# Nanobody variants against a putative FMN-binding protein

The target is a putative pyridoxamine 5'-phosphate oxidase-related FMN-binding protein from Megalodesulfovibrio gigas.

Target sequence: MLDASDLAVLATCPARADAPPHCSLMAYALDAERRHLLLTTPQDSRKYANLMENPRVSLLVDTRQVHAREAVQALTVSAVLADTPPEAAAGLRARFLARHPRLTEFASRPDTALIRLRLTAFQLLDGVEHAQYVSLV

Starting nanobody, numbered sequentially like the target: QVQLVESGGGLVRPGGSLRLSCAASGSILSNFLMGWYRQAPGKQRELVARILNEDIIYYADSVKGRFTISRDNAKNAVYLQMNSLKPEDTAVYYCNAGDLLSPLNSYWGQGTQVTVSS

This is the structural model for those sequences.
């Protein structure tokens, strides 16, 4: 599901327990090892501020645009901010843009960060009643 | 496992500068999200700046353009250069280290007082 899709809902939270999460629709790419998601975001965005306060995130990908309602599948992805070595940053940015060439100008802005998220767990919901859970840690 | 000790606080006049240092005992690996928080009396602790690497840095809006965070992994240290200080910057400043490989683990220093007063 992750390698067949290129958009996800990203949920980020501030550290305060009483502050609400923030959802945004994000273009993403998998890295070559399929262990990380690559995203870009402006450094002045709510999701960036939240991510810097709380590095744990959740993402949702689903099949509602291609499946009938009763056959919709949803994948919840748990992830955490990961370091990007400076020598790898250009190659990872190029990998993101190969997936999303229409985002080249946006992603090339100097105040736009490349974010790498390490995948930690999956939960697949297949219809209403079936769930599967896999932890990568 | 990680102990953090802040230094460099003090009393300074408005418009002045201070440089805070955070020395870590134990290894600060590239997987640590380092930061500075502050807490004024009667207020909630707030994030001031965070750094993972030279490309992933965050500043609170109230300090952008005046404060600069940096890290030196060889010296196991994190710095906060504070310029154009205002009375509103008066607080106890805390160093924080968040381990991204064990994200429920974070470490706090004891804090250093910064006072900006005429």
């Amino acid at each position: 599901m992750l390698d067949a899709s290129d958009l996800a809902v990203l949920a980020t939270c501030p550290a305060r327990a009483d502050a609400p999460p923030h959802c945004s629709l994000m273009a993403y790419a998998l890295d070559a090892e399929r262990r990380h998601l690559l995203l870009t975001t402006p450094q002045d965005s709510r999701k960036y501020a939240n991510l810097m306060e709380n590095p744990r995130v959740s993402l949702l990908v689903d099949t509602r645009q291609v499946h009938a309602r009763e056959a919709v599948q949803a994948l919840t992805v748990s992830a955490v901010l990961a370091d990007t070595p400076p020598e790898a940053a250009a190659g990872l940015r190029a990998r993101f843009l190969a997936r999303h060439p229409r985002l080249t100008e946006f992603a090339s802005r100097p105040d736009t960060a490349l974010i790498r998220l390490r995948l930690t767990a999956f939960q697949l919901l297949d219809g209403v009643e079936h769930a599967q859970y896999v932890s990568l840690v | 496992q990680v102990q953090l000790v802040e230094s460099g606080g003090g009393l300074v006049r408005p418009g002045g500068s201070l440089r805070l240092s955070c020395a870590a005992s134990g290894s600060i690996l590239s997987n640590f999200l380092m930061g500075w928080y502050r807490q004024a009396p009667g207020k909630q602790r707030e994030l001031v700046a965070r750094i993972l690497n030279e490309d992933i840095i965050y500043y609170a809006d109230s300090v952008k353009g005046r404060f600069t965070i940096s890290r030196d992994n060889a010296k196991n240290a994190v710095y906060l250069q504070m310029n154009s200080l205002k009375p509103e910057d008066t607080a106890v400043y805390y160093c924080n280290a968040g381990d991204l490989l064990s994200p429920l683990n974070s470490y706090w220093g004891q804090g250093t007082q910064v006072t900006v007063s005429s």

All structures and binding outcomes here are computed predictions, not measurements.

## CDR2 and the target's L81 and D83

What happens if the binder's CDR2 takes R50→N and L52→Y together?

Result: The variant is expected to be a much weaker binder, and no reliable binding arrangement emerges. Originally, R50 hydrogen-bonds to the backbone of target M52, while binder L52 rests against target L81 and D83. Asparagine may be too short, or tyrosine too bulky, but the pair cannot be disentangled.

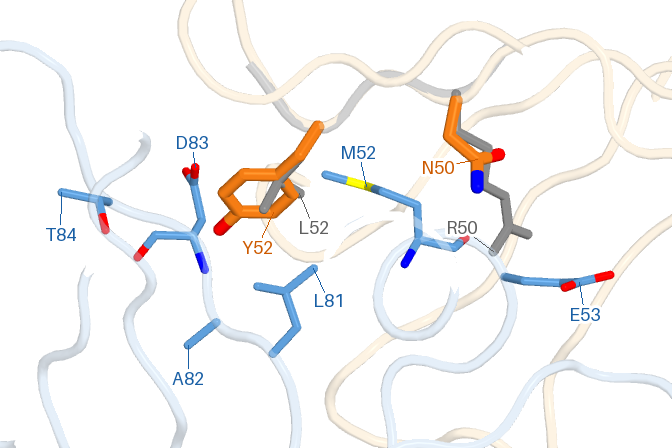
R50→N and L52→Y are overlaid on the earlier pose near target M52, L81 and D83, with old side chains gray, new ones orange and target residues blue. Only one of the repeated predictions is pictured each time, with dashes for its possible hydrogen bonds; only those that persist from model to model count as bonds in the text.

How does L52→I fare when paired with S30→Y in CDR1?

Result: The modelled interface deteriorates sharply, and the binder's placement becomes uncertain. Isoleucine branches closer to the backbone than leucine, which could spoil the fit against target L81. Equally, a large ring may not fit where S30 only grazes target D83.

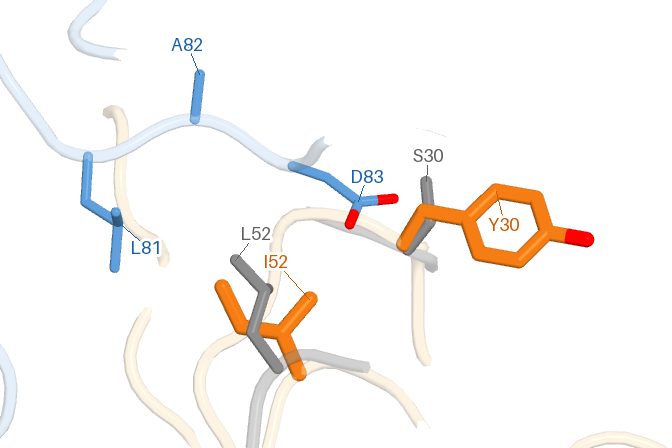
L52→I and S30→Y are overlaid on the earlier pose beside target L81, A82 and D83.

## The target's helix and the binder's CDR3

Now take Y58→F in CDR2 with L104→A in CDR3: what do two smaller side chains do?

Result: The pair is predicted to be strongly deleterious, leaving no dependable pose. Y58 lies against Y48, A49 and M52 on a target helix, whereas L104 just brushes target R56. Phenylalanine keeps the ring without its hydroxyl and alanine removes most of the leucine, and either loss could matter.

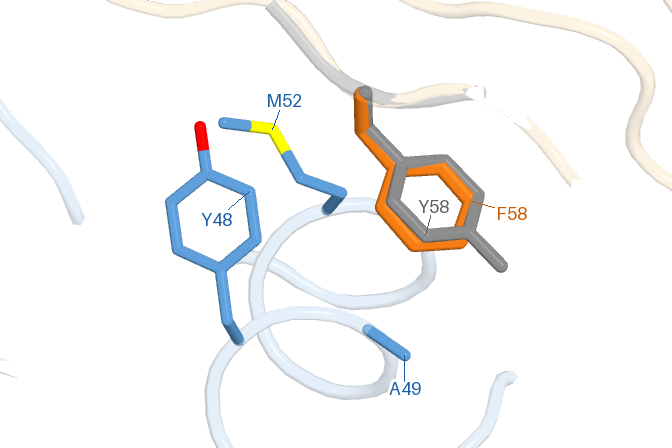
Y58→F is overlaid on the earlier pose against target Y48, A49 and M52.

What about a positive charge in CDR3, through S102→R?

Result: A much weaker binder is expected, with no settled position on the target. S102 has no consistent target contact, so lost contacts do not explain this. One possibility is repulsion, since this loop faces the target's R56 and R118.

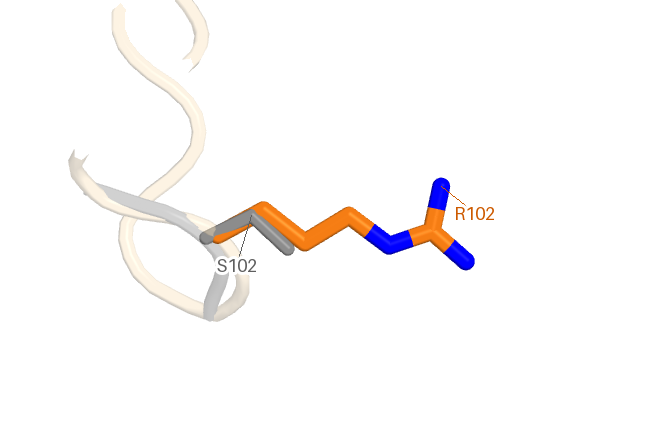
S102→R is overlaid on the earlier pose, with no target residue close enough to draw.

One position earlier, what is the effect of L101→Y?

Result: The modelled interface deteriorates badly, and the pose is no longer trustworthy. L101 makes only glancing contact with target R118. The larger, stiffer tyrosine may crowd this edge of the site.

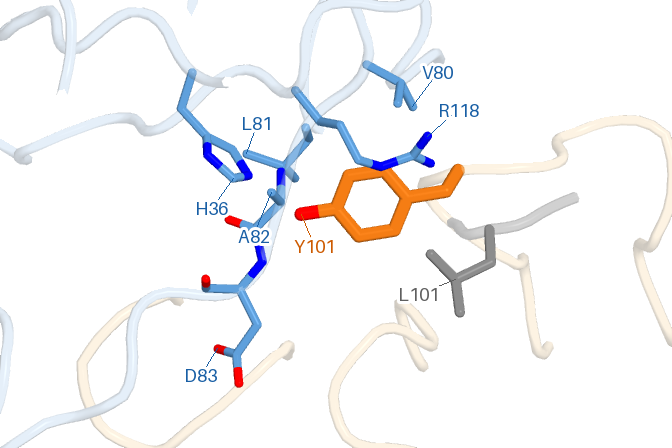
L101→Y is overlaid on the earlier pose near target V80, L81 and R118.

Back in CDR2, how does I56→H do?

Result: This replacement is predicted to be highly deleterious, and no convincing complex forms. I56 sits against target M52, a pairing of nonpolar side chains. Histidine's flat, polar ring is probably a poor substitute there.

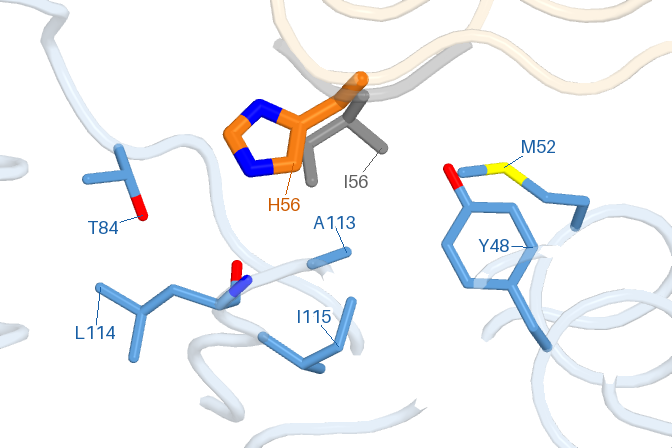
I56→H is overlaid on the earlier pose near target Y48, M52 and I115.

What follows from a negative charge in CDR3, through L104→E?

Result: The variant is expected to be a stronger binder and becomes the best design so far. Like the leucine, E104 only skims target R56, so no new contact explains the gain. Longer-range attraction between acid and arginine is a plausible cause.

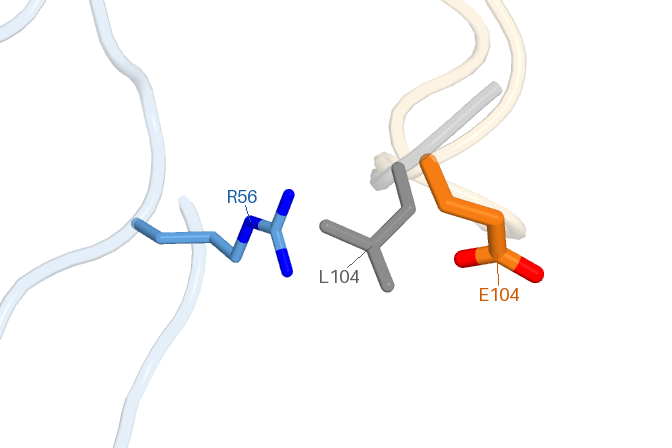
L104→E is shown beside target R56.

With E104 in place, what does G98→Q do to CDR3?

Result: The modelled interface improves, and Q98 is carried forward. Glycine has no side chain and makes no lasting contact, while glutamine reaches P55 in a target loop and lies against it. That added contact is the likely benefit, though replacing glycine may also steady the loop.

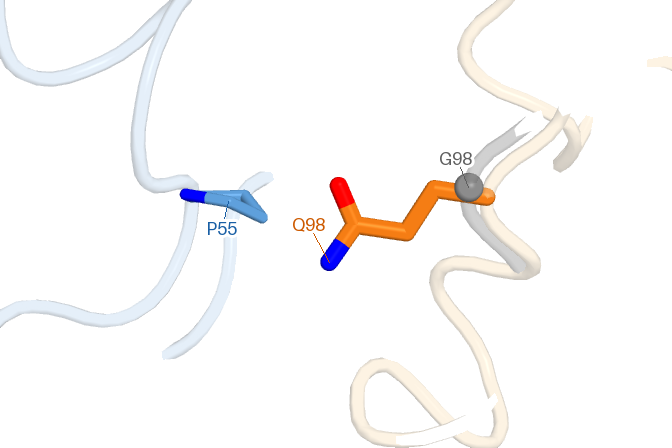
G98→Q is shown with target P55.

And if that same position takes Q98→L?

Result: Leucine is predicted to be strongly deleterious, so glutamine stays. L98 still meets target P55, but elsewhere binder R50 no longer lies against target M52. Touching the proline is evidently not enough, and glutamine's slimmer shape or polar tip may better preserve the surrounding fit.

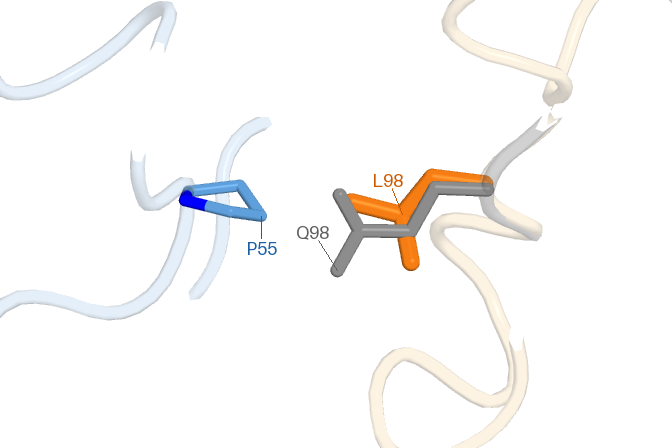
Q98→L is shown with target P55.

## Around the target's D83, M52 and R118

What comes of S30→H in CDR1 together with L52→E in CDR2?

Result: The variant is expected to bind far more weakly, and it cannot be placed with confidence. In the best design so far, S30 hydrogen-bonds to target D83, and L52 still covers target L81 and D83. Glutamate would bring like charges together and remove a nonpolar surface, though histidine may share the blame.

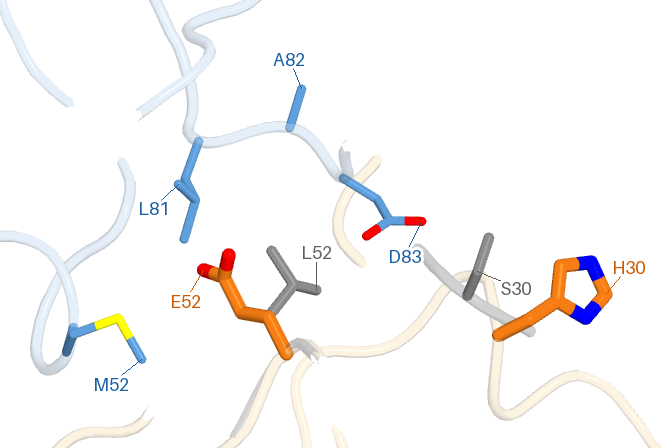
S30→H and L52→E are overlaid on the earlier pose near target L81 and D83.

How about S30→G combined with R50→Y?

Result: The modelled interface deteriorates severely, with no credible pose. Glycine cannot make serine's side-chain hydrogen bond to target D83. Tyrosine is unlikely to mimic the flexible R50, which both lies along target M52 and bonds to its backbone. Neither replacement is tested alone.

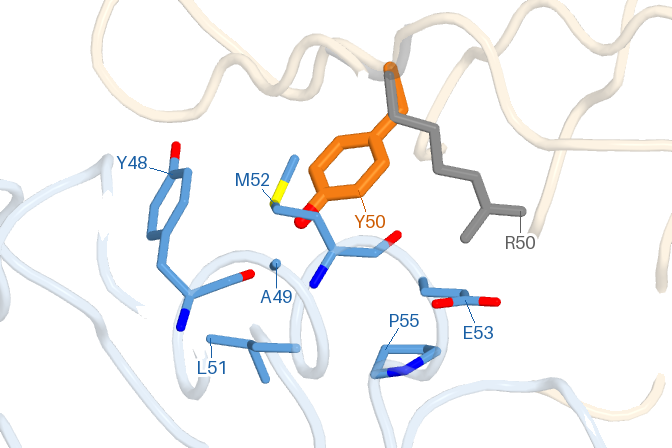
R50→Y is overlaid on the earlier pose near target M52, E53 and P55.

Suppose CDR2 gives up an acid, E54→S, while CDR3 gains one, L101→D: what then?

Result: The pair is predicted to be beneficial, and both replacements join the best design so far. Position 54 has no stable target contact either way, and D101, like the leucine, only grazes target R118. Elsewhere, binder L33 gains contact with target M52, while S30 loses its hydrogen bond to target D83. A small acid may suit the neighborhood of R118 better than the earlier tyrosine, but S54 could also be responsible.

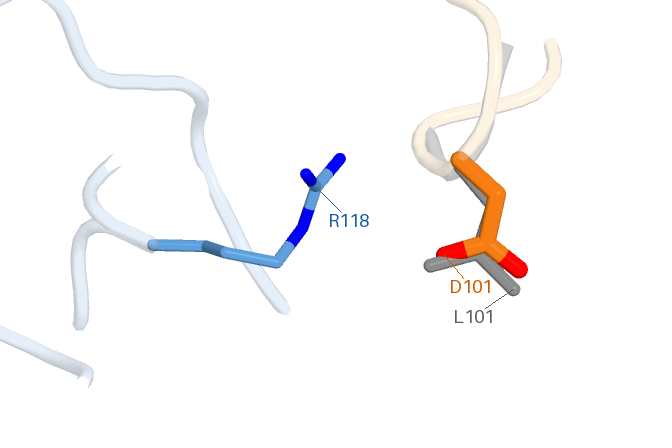
L101→D is shown beside target R118.

What does CDR2 make of L52→K with I57→F?

Result: This variant is expected to be a far weaker binder, with an uncertain pose. Lysine could in principle pair with target D83, but it gives up leucine's branched surface against target L81. I57 hydrogen-bonds to target Y48 through its own backbone, so phenylalanine could interfere indirectly by shifting the chain.

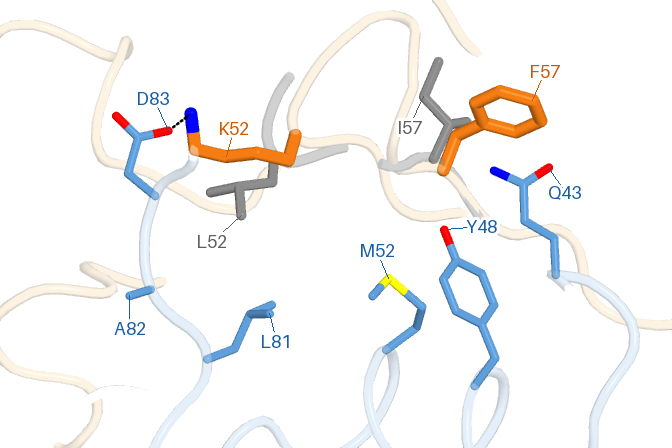
L52→K and I57→F are shown near target Y48, L81 and D83.

## The target's P55 and L81 and the surrounding loops

How does the design respond to L100→Y in CDR3?

Result: The modelled interface deteriorates greatly, and no clear binding mode remains. L100 nestles against target P55 and L81 while its backbone hydrogen-bonds to target R118. Tyrosine probably fits that space poorly and may displace the backbone too.

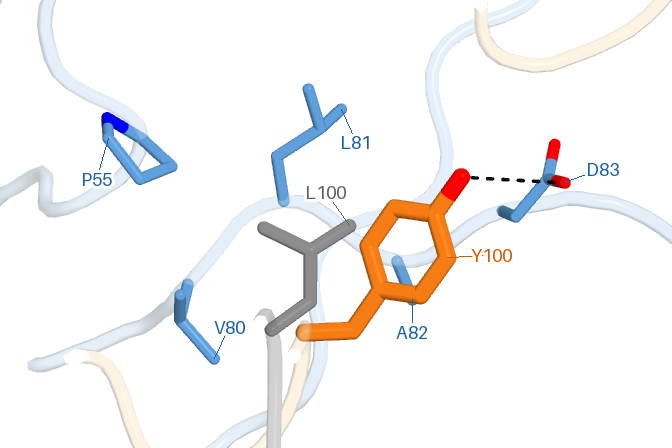
L100→Y is shown near target P55, V80 and L81.

What would two tyrosines in CDR2, L52→Y and I57→Y, bring?

Result: Together they are predicted to be very deleterious, yielding no reliable complex. The rings could disturb both the contact with target L81 and D83 and the backbone bond to target Y48. Every variant replacing binder L52 has fared badly, which suggests that leucine matters, although each also carries another replacement.

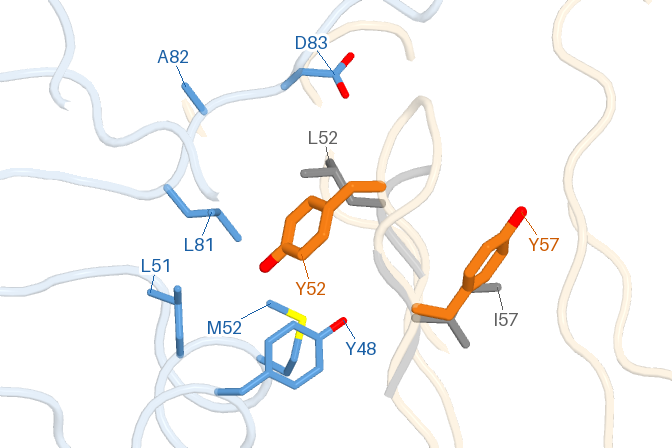
L52→Y and I57→Y are shown near target Y48, L81 and D83.

What about M34→L in CDR1?

Result: The replacement is predicted to be essentially neutral and is not kept. Neither side chain holds a contact with the target. This position usually points into a nanobody's core, where one similarly sized nonpolar residue can often stand in for another.

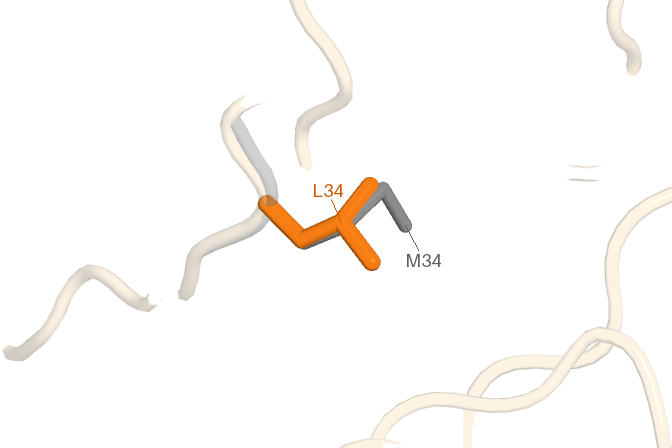
M34→L is shown, with no target residue near enough to draw.

How do L33→Y in CDR1 and L100→N in CDR3 work out together?

Result: A considerably weaker binder is expected, without a well-defined pose. L33 rests on target M52, and L100 on target P55 and L81. Tyrosine may crowd the methionine, or polar asparagine may serve the nonpolar patch poorly, and the two effects cannot be separated.

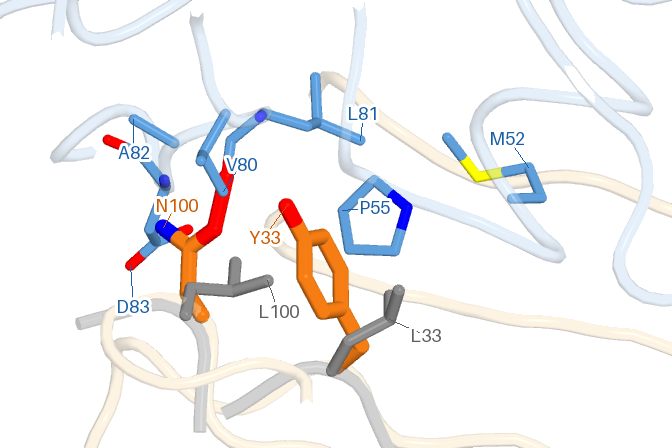
L33→Y and L100→N are shown near target M52, P55 and L81.

What does S106→N change in CDR3?

Result: The modelled interface stays about the same, so serine remains. Both residues are small and polar, and neither consistently reaches the target, which probably accounts for the indifference.

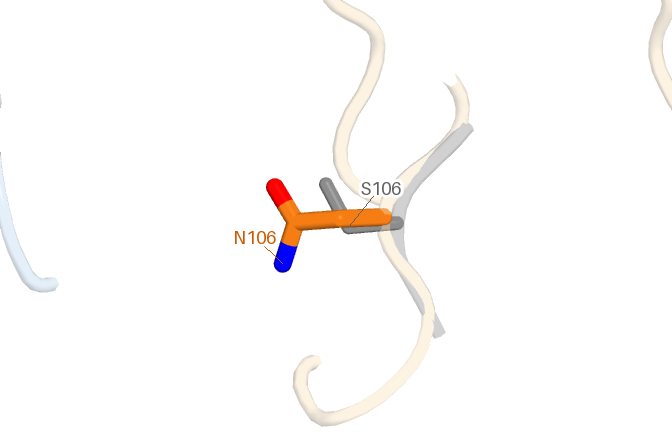
S106→N is shown, with no target residue close enough to include.

## The interface as a whole

The best design overall carries E54→S, G98→Q, L101→D and L104→E. It is expected to be a much stronger binder than the starting nanobody, though its interface is predicted with only moderate confidence.

Final sequence: QVQLVESGGGLVRPGGSLRLSCAASGSILSNFLMGWYRQAPGKQRELVARILNSDIIYYADSVKGRFTISRDNAKNAVYLQMNSLKPEDTAVYYCNAQDLDSPENSYWGQGTQVTVSS

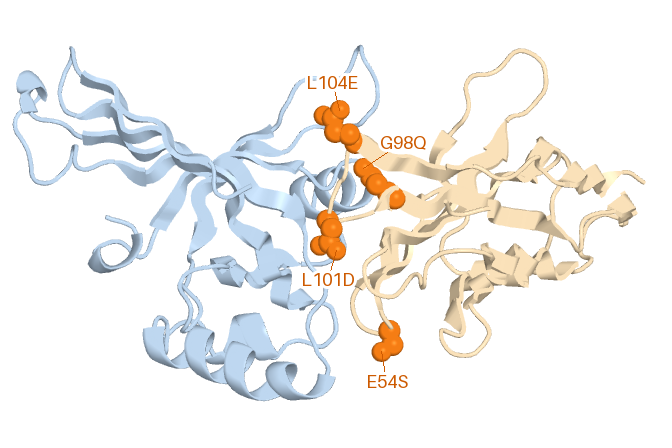
The whole final complex has the target in pale blue and the binder in pale orange, with side chains that differ from the start as orange spheres.

So what does this target want? On its helix, the predictions favor nonpolar cover for M52 from binder L33, I56 and Y58, with Y58 also spanning target Y48 and A49. The long arginine at binder position 50 bonds to the backbone of target M52 and E53, and framework L47 rests on E53. Around target L81, the predictions favor keeping binder L52 and L100, with N53 hydrogen-bonding to target D83 and P103 lying against target R56 and V80. The backbones of binder D55, I57 and L100 bond to target Q43, Y48 and R118, respectively.

In CDR3, the predictions favor glutamine at 98 against target P55 and glutamate at 104 near target R56. They may also favor aspartate at 101 near target R118, though it arrives only alongside S54. They argue against histidine at binder position 56, leucine at 98, tyrosine at 100 or 101 and arginine at 102, and, on the evidence of paired replacements only, against changing R50 or L52.